# A nanobody against trans-2-decenoyl-[acyl-carrier-protein] isomerase

The starting nanobody covered one face of a helix on this bacterial enzyme, reaching the N-terminus on one side and a glutamate-bearing loop and a strand on the other. None of these binders was made or assayed, so every structure and binding effect is a prediction.

Target: MMDQVDIFLPHNGGTKGLGFIQGSKIVDPEEWFFKAHFYQDPVWPGSLGLEAFLQLLRYAALSYWPQYTETHRFEPIAVGLEHTWAYRGQVIPSNKKVVVDCSIVKKEESPHPLLLGSGFLRVDGTPIYEMTNFGLRLVPNS

Starting binder: QVQLQESGGGLVQPGGSLRLSCAASGTFSSLLHAGWYRQAPGKERELVASIDIKGDIKYAESVEGRFTISRDNVKNTLYLQMNSLKPEDTAMYYCRDYVTESWGQGTQVTVSS

Modelled complex:
Amino acid sequence: MMDQVDIFLPHNGGTKGLGFIQGSKIVDPEEWFFKAHFYQDPVWPGSLGLEAFLQLLRYAALSYWPQYTETHRFEPIAVGLEHTWAYRGQVIPSNKKVVVDCSIVKKEESPHPLLLGSGFLRVDGTPIYEMTNFGLRLVPNS
Amino acid sequence: QVQLQESGGGLVQPGGSLRLSCAASGTFSSLLHAGWYRQAPGKERELVASIDIKGDIKYAESVEGRFTISRDNVKNTLYLQMNSLKPEDTAMYYCRDYVTESWGQGTQVTVSS
């Protein structure tokens, strides 16, 4: 669970000066996913780190376009856009804090609101994930 | 990944009060942008109240002044205090997390005259 949003600069900051958001989570060594996998390495699944990044991007999108909250839904990762995810480390029970950040690299409203973000997941200050050009699109409810 | 559990519904007389709770569990739910909806028999689901990441609140006109939405970020819990209840408030009440696009299963509120 993402514990909090620490920083949100909706109109400046980040690598393009278009916006920046950062969230954090304290590592709890008693988390179910560390304990439930007794015969496997007790590590934070990589998909949880990606989900944290996407939740930050979703928070940002709803802040930019609050008028679409009731009439639109998120497209699951924006269709037709390329993105990359690289990783070189794991979160383990002895770690203390995960920090995820997202720089807004593109913001478009037409034909549908689109937000692209890039950023890092850091565990105890060490970058272990890099997310590049992840897109969210708000599309009308059917 | 996210599970929302409503509680606090029940049967109450007109003019009474109830407090609904929505507890969020699972990965990456914080209810930072969330709301309450309701659906009466034969009607469409409607927004009752919502609160966004900045703490800005919106109420349906039919409940403004009687209902209060609030959030406890430490407990990951959303609340709806319902005062001065009327028979027309009878409905199934649902919690919504806008970020994860999740719904709870609902809690029934019945205001009998």

Numbering runs sequentially along each chain, without an antibody scheme. Each round placed replacements on the parent, meaning the best binder so far.

## The helix face and neighboring loop

Round 1 combined T27N, Y98S and V99I. T27 had grazed target M1, L48 and Q55. In CDR3, Y98 had rested on target T69 and hydrogen-bonded to E70, while V99 lay against Q55 and Y59 and made a backbone hydrogen bond to R58. Predicted engagement was impaired. No reliable pose emerged, though serine was plausibly too short to do the tyrosine's job.

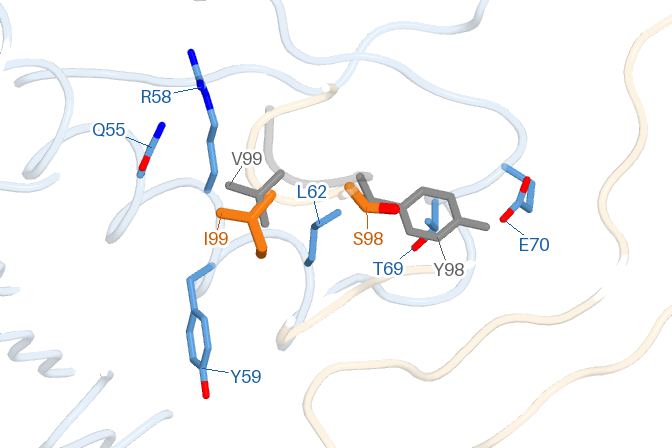
V99I and Y98S near target Q55, R58, Y59, T69 and E70, with old side chains gray, new ones orange and target residues blue. These views use one predicted model apiece and draw its polar contacts as dashes; the text counts only contacts that most of the models share.

Round 2 tried L32V and K54S. L32 had leaned on target Y59, and K54 had brushed S63. This was a weaker predicted hit than the parent, again without a dependable pose. The shorter valine may have covered Y59 less well.

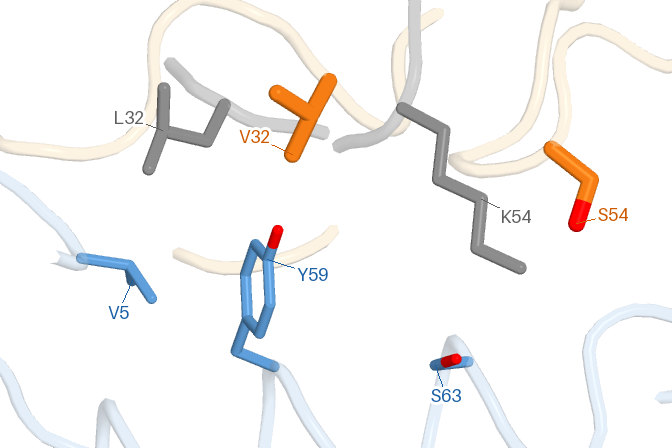
L32V and K54S near target V5, Y59 and S63.

Round 3 introduced L32Y, H33S and Y98K, where the old residues had touched target Y59, L62/T69 and T69/E70, respectively. The modelled grip tightened, and this became the parent. Y32 kept Y59 and reached target V5, hydrogen-bonding to its backbone. K98 formed a salt bridge with target E70 and a hydrogen bond to the T69 backbone, and binder L47 settled against E70. S33 made little contact. The new polar bonds probably helped, although no replacement was isolated.

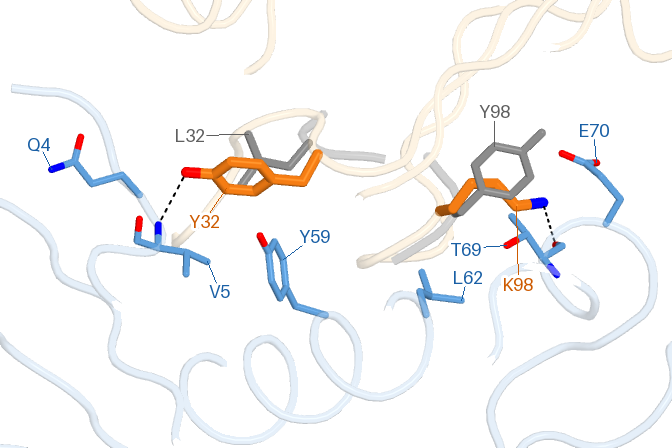
Y98K and L32Y near target V5, Y59, T69 and E70.

## CDR1 and CDR2 along the helix

Round 4 paired S30G with S33F. S30 had no lasting contact, and S33 only skimmed target L62 and T69. Against the parent, the variant lost heavily on predicted affinity and could not be placed reliably. The phenylalanine may have lacked room among its neighbors, or glycine may have loosened the loop.

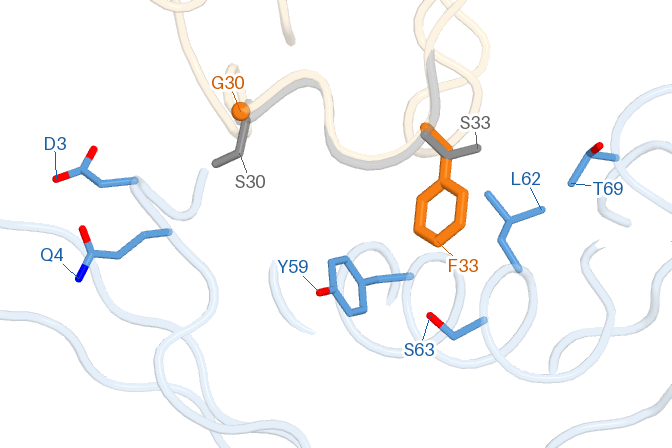
S33F and S30G near target D3, Y59, L62 and S63.

Round 5 brought G26V, F28N and K98R. G26 had grazed target K25, F28 had lain against D3, A52 and Q55, and K98 had held T69 and E70. The variant badly underperformed the parent in computed binding, with no trustworthy pose. Trading a large hydrophobic ring for a small amide was one possible cost.

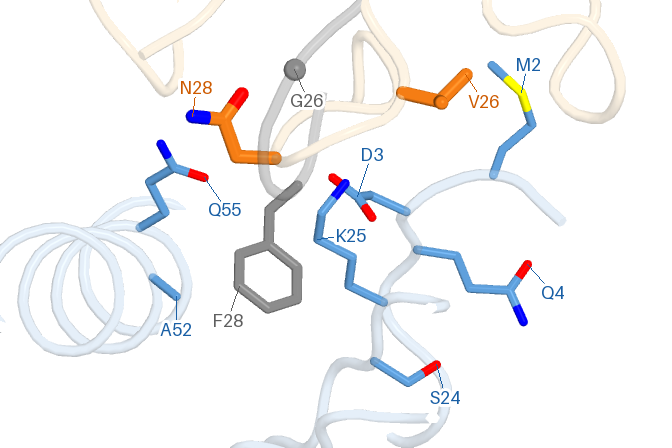
F28N and G26V, laid onto the parent's pose, near target D3, K25, A52 and Q55.

Round 6 changed CDR2 through I53S, D56S and I57T. Of these, only I53 had made steady contact, covering target Y59, L62 and S63. Predicted binding fell. S53 kept Y59 and hydrogen-bonded to S63 but gave up L62, while S56 and T57 stayed uninvolved. With serines at both binder positions 33 and 53, that patch probably lacked hydrophobic cover.

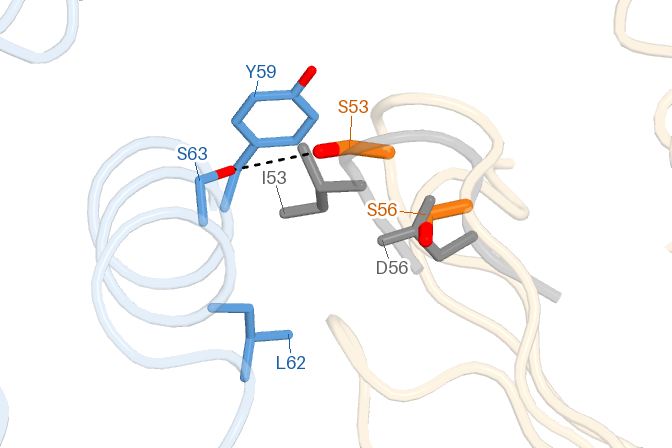
I53S and D56S near target Y59, L62 and S63.

Round 7 made F28H, Y32L and I53V. F28 had touched target D3, A52 and Q55, Y32 had bridged V5 and Y59, and I53 had covered Y59, L62 and S63. Expected engagement was severely impaired. H28 moved to target L48 and E51, and L32 lost V5 along with the hydrogen bond. V53 kept isoleucine's partners, so the damage more likely came from CDR1.

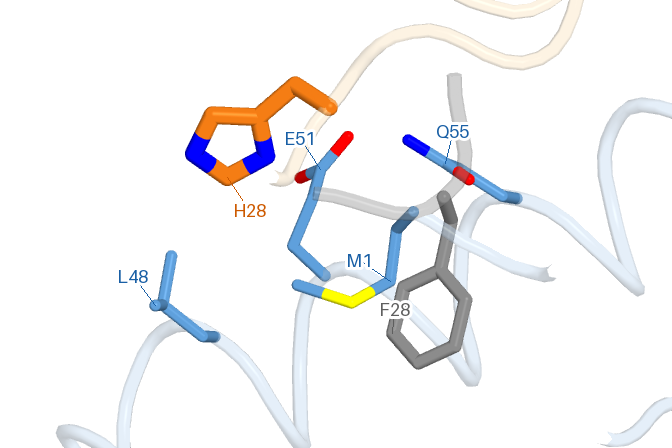
F28H near target L48, E51 and Q55, with the parent laid onto the new pose.

Round 8 combined S30G, S33F and I53S. S30 had been free, S33 had skimmed target L62 and T69, and I53 had occupied the Y59/L62/S63 patch. This was a stronger predicted hit and became the parent. F33 took over that patch, S53 kept only Y59, and G30 made no steady contact. Binder F28 also gained target Y59.

The only difference from round 4 was I53S, so that replacement rescued the other two. F33 and I53 probably competed for the same space. Read alongside round 6, this suggested that the patch suited one large hydrophobic side chain with a small neighbor.

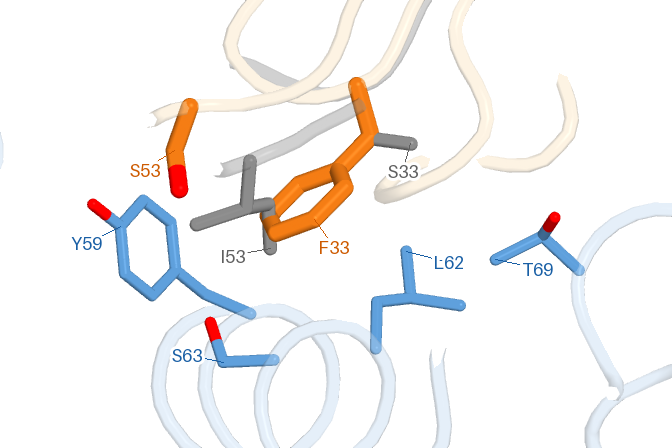
I53S and S33F near target Y59, L62, S63 and T69.

Round 9 tried Y32F, F33S and E101G. Y32 had bonded to the target V5 backbone, F33 had covered Y59, L62 and S63, and E101 had lain against F74 and bonded to its backbone. The modelled grip loosened greatly, and no dependable pose remained. Each replacement removed a group that had been in use, so the blame could not be divided.

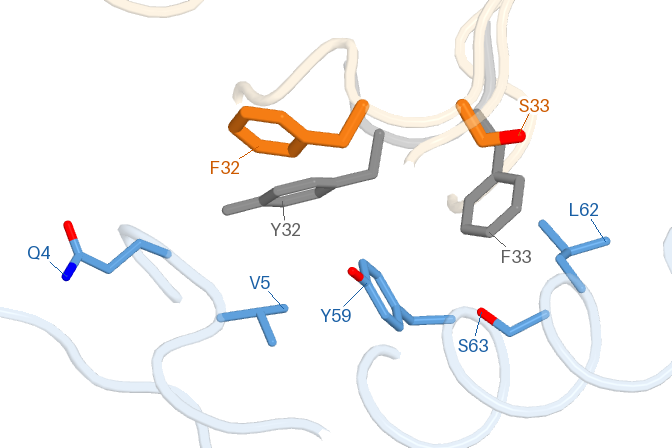
Y32F and F33S, laid onto the parent's pose, near target V5, Y59, L62 and S63.

Round 10 introduced Y32R, F33L and T100K. The two aromatics had spanned target V5, Y59, L62 and S63, while T100 had brushed Q55 and R58. The variant lost by a wide margin on predicted affinity, with its placement unresolved. Losing both rings may have hurt, as may putting a lysine near positively charged R58.

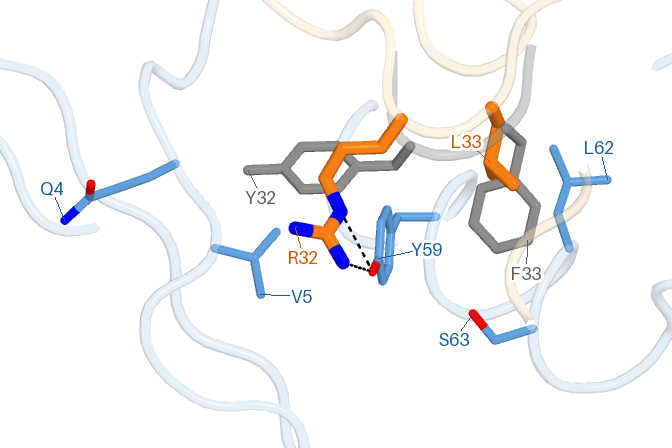
F33L and Y32R near target V5, Y59, L62 and S63.

## Between the N-terminal strand and the helix

Round 11 paired F28M with S29Y. F28 had rested on target M2, V5, Q55 and Y59, with a backbone hydrogen bond to M2, while S29 had no steady partner. The variant outperformed the parent in computed binding and replaced it.

M28 only grazed target D3 and Q55, but Y29 lodged among D3, Q4, V5, G23, A52, Q55 and L56 and hydrogen-bonded to the A52 backbone. Binder T27 left target M1 and gained a backbone hydrogen bond to Q55, which T100 also packed against. Tyrosine likely suited this recess because it offered both a ring to bury and a polar tip, though the two replacements were never separated.

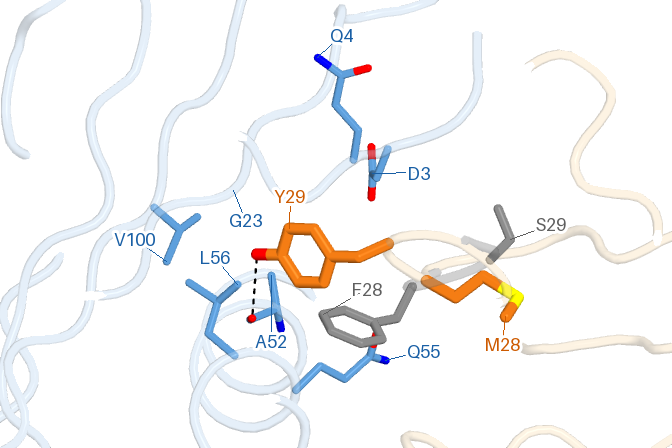
S29Y and F28M near target Q4, G23, A52, Q55 and L56, with the parent laid onto the new pose.

Round 12 made Y29I, Y32V and F33Y. Y29 had filled the recess, Y32 had linked target V5 and Y59, and F33 had covered Y59, L62 and S63. Predicted binding dropped. I29 touched only V5, Q55 and Y59, V32 kept just Y59, and Y33 lost S63. Binder M28 picked up target A52 and Q55, but K98 let go of T69 and T27 lost its bond to Q55. The aliphatic side chains could not reproduce the tyrosines' hydrogen bonds, which probably contributed.

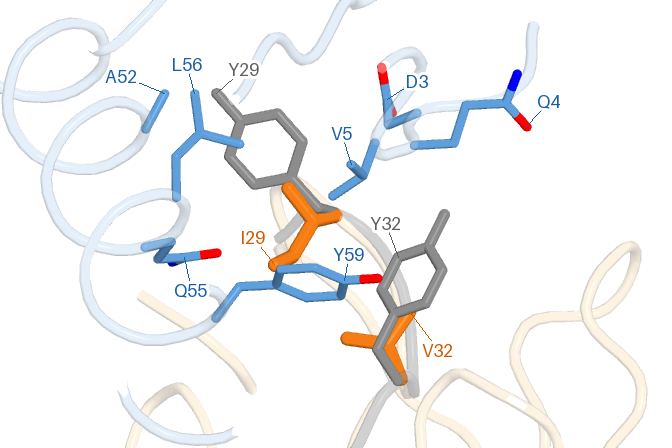
Y29I and Y32V near target V5, A52, Q55, L56 and Y59.

## CDR3 and the CDR1 contacts across the helix

Round 13 combined G30Y, V99P and E101M. G30 had brushed target D3, V99 had touched Q55 and bonded through its backbone to R58, and E101 had held F74. Expected engagement was greatly impaired, with no reliable pose. Proline may have distorted the CDR3 backbone, and methionine could not stand in for a carboxylate.

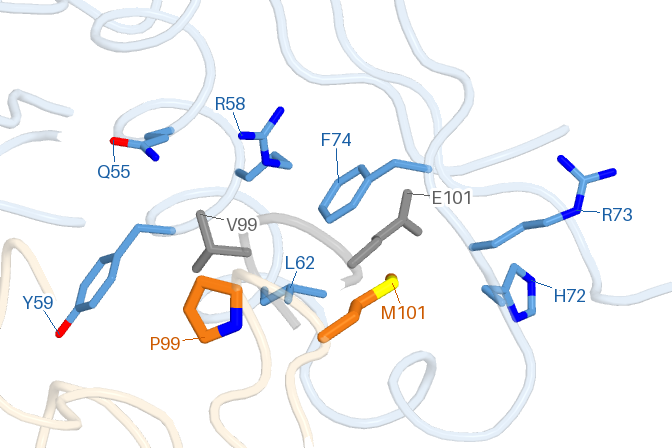
V99P and E101M near target Q55, R58 and F74.

Round 14 tried Y32F, F33I and S53T. Y32 had bonded to target V5, F33 had covered Y59, L62 and S63, and S53 had touched Y59. This was a far weaker predicted hit. F32 still lay on V5 and Y59 but lacked the hydrogen bond, I33 reached only L62, and binder Y29 and T27 lost their bonds to target A52 and Q55. A hydrogen bond from T53 to target S63 and a salt bridge from E101 to target R58 did not compensate, suggesting that the CDR1 contacts supported one another.

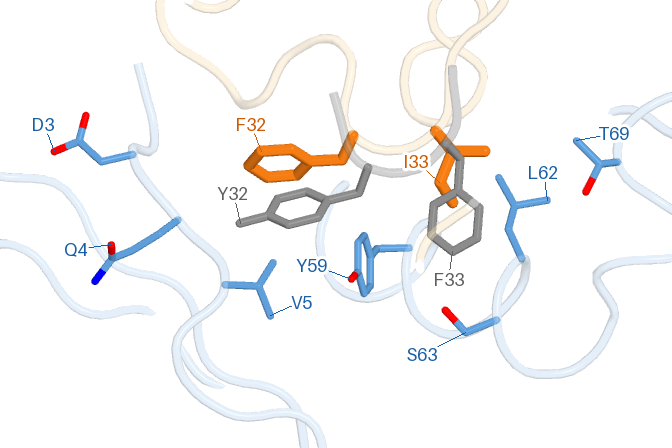
Y32F and F33I near target V5, Y59, L62 and S63.

Round 15 introduced M28F, Y29S and F33A. M28 had grazed target D3 and Q55, Y29 had filled the recess, and F33 had covered the Y59/L62/S63 patch. The modelled grip loosened greatly. The pose shifted, with F28 lying on target M2, Q4, V5, Q55 and L56, S29 making no steady contact and A33 keeping only L62. Binder Y32 left target V5 for S63, while S50 and D52 met target E70 and P66. Removing the rings at 29 and 33 probably let the binder slide.

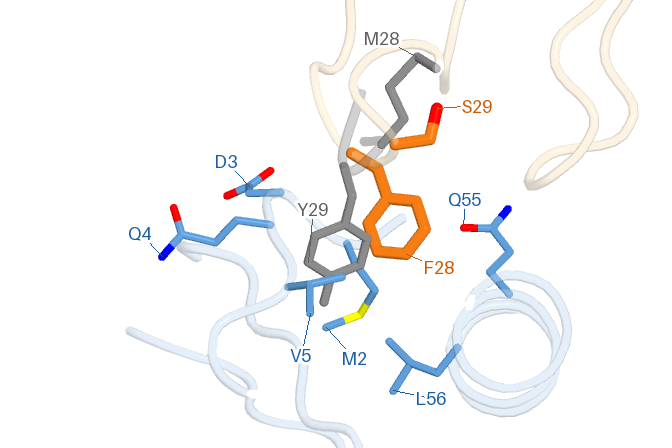
Y29S and M28F near target M2, Q4, V5, Q55 and L56, with the parent laid onto the new pose.

## What the target surface favors

The best design came from round 11 and carried F28M, S29Y, S30G, L32Y, H33F, I53S and Y98K. It was predicted to bind far better than the start, with a confidently modelled interface.

Best binder: QVQLQESGGGLVQPGGSLRLSCAASGTMYGLYFAGWYRQAPGKERELVASIDSKGDIKYAESVEGRFTISRDNVKNTLYLQMNSLKPEDTAMYYCRDKVTESWGQGTQVTVSS

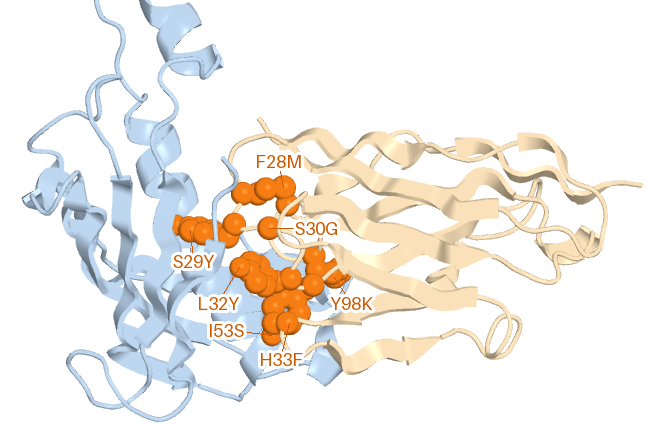
The whole final complex, with the target pale blue, the binder pale orange and side chains that differ from the start as orange spheres.

The predictions favored three aromatics in CDR1: tyrosine at 29 to fill the recess and bond to the target A52 backbone, tyrosine at 32 to cover Y59 and bond to the V5 backbone, and phenylalanine at 33 over Y59, L62 and S63. That phenylalanine did best beside a small serine at binder position 53.

In CDR3, they favored lysine at 98 by target T69, valine at 99 across Q55 and R58, and glutamate at 101 against the F74 backbone, with framework Y37 and L47 meeting target E70.

Because replacements came in groups, most of these preferences remained inferences. The predictions argued against crowding binder positions 33 and 53 together, making both small, removing the hydroxyls at 29 and 32, or disturbing the CDR3 hydrogen bonds.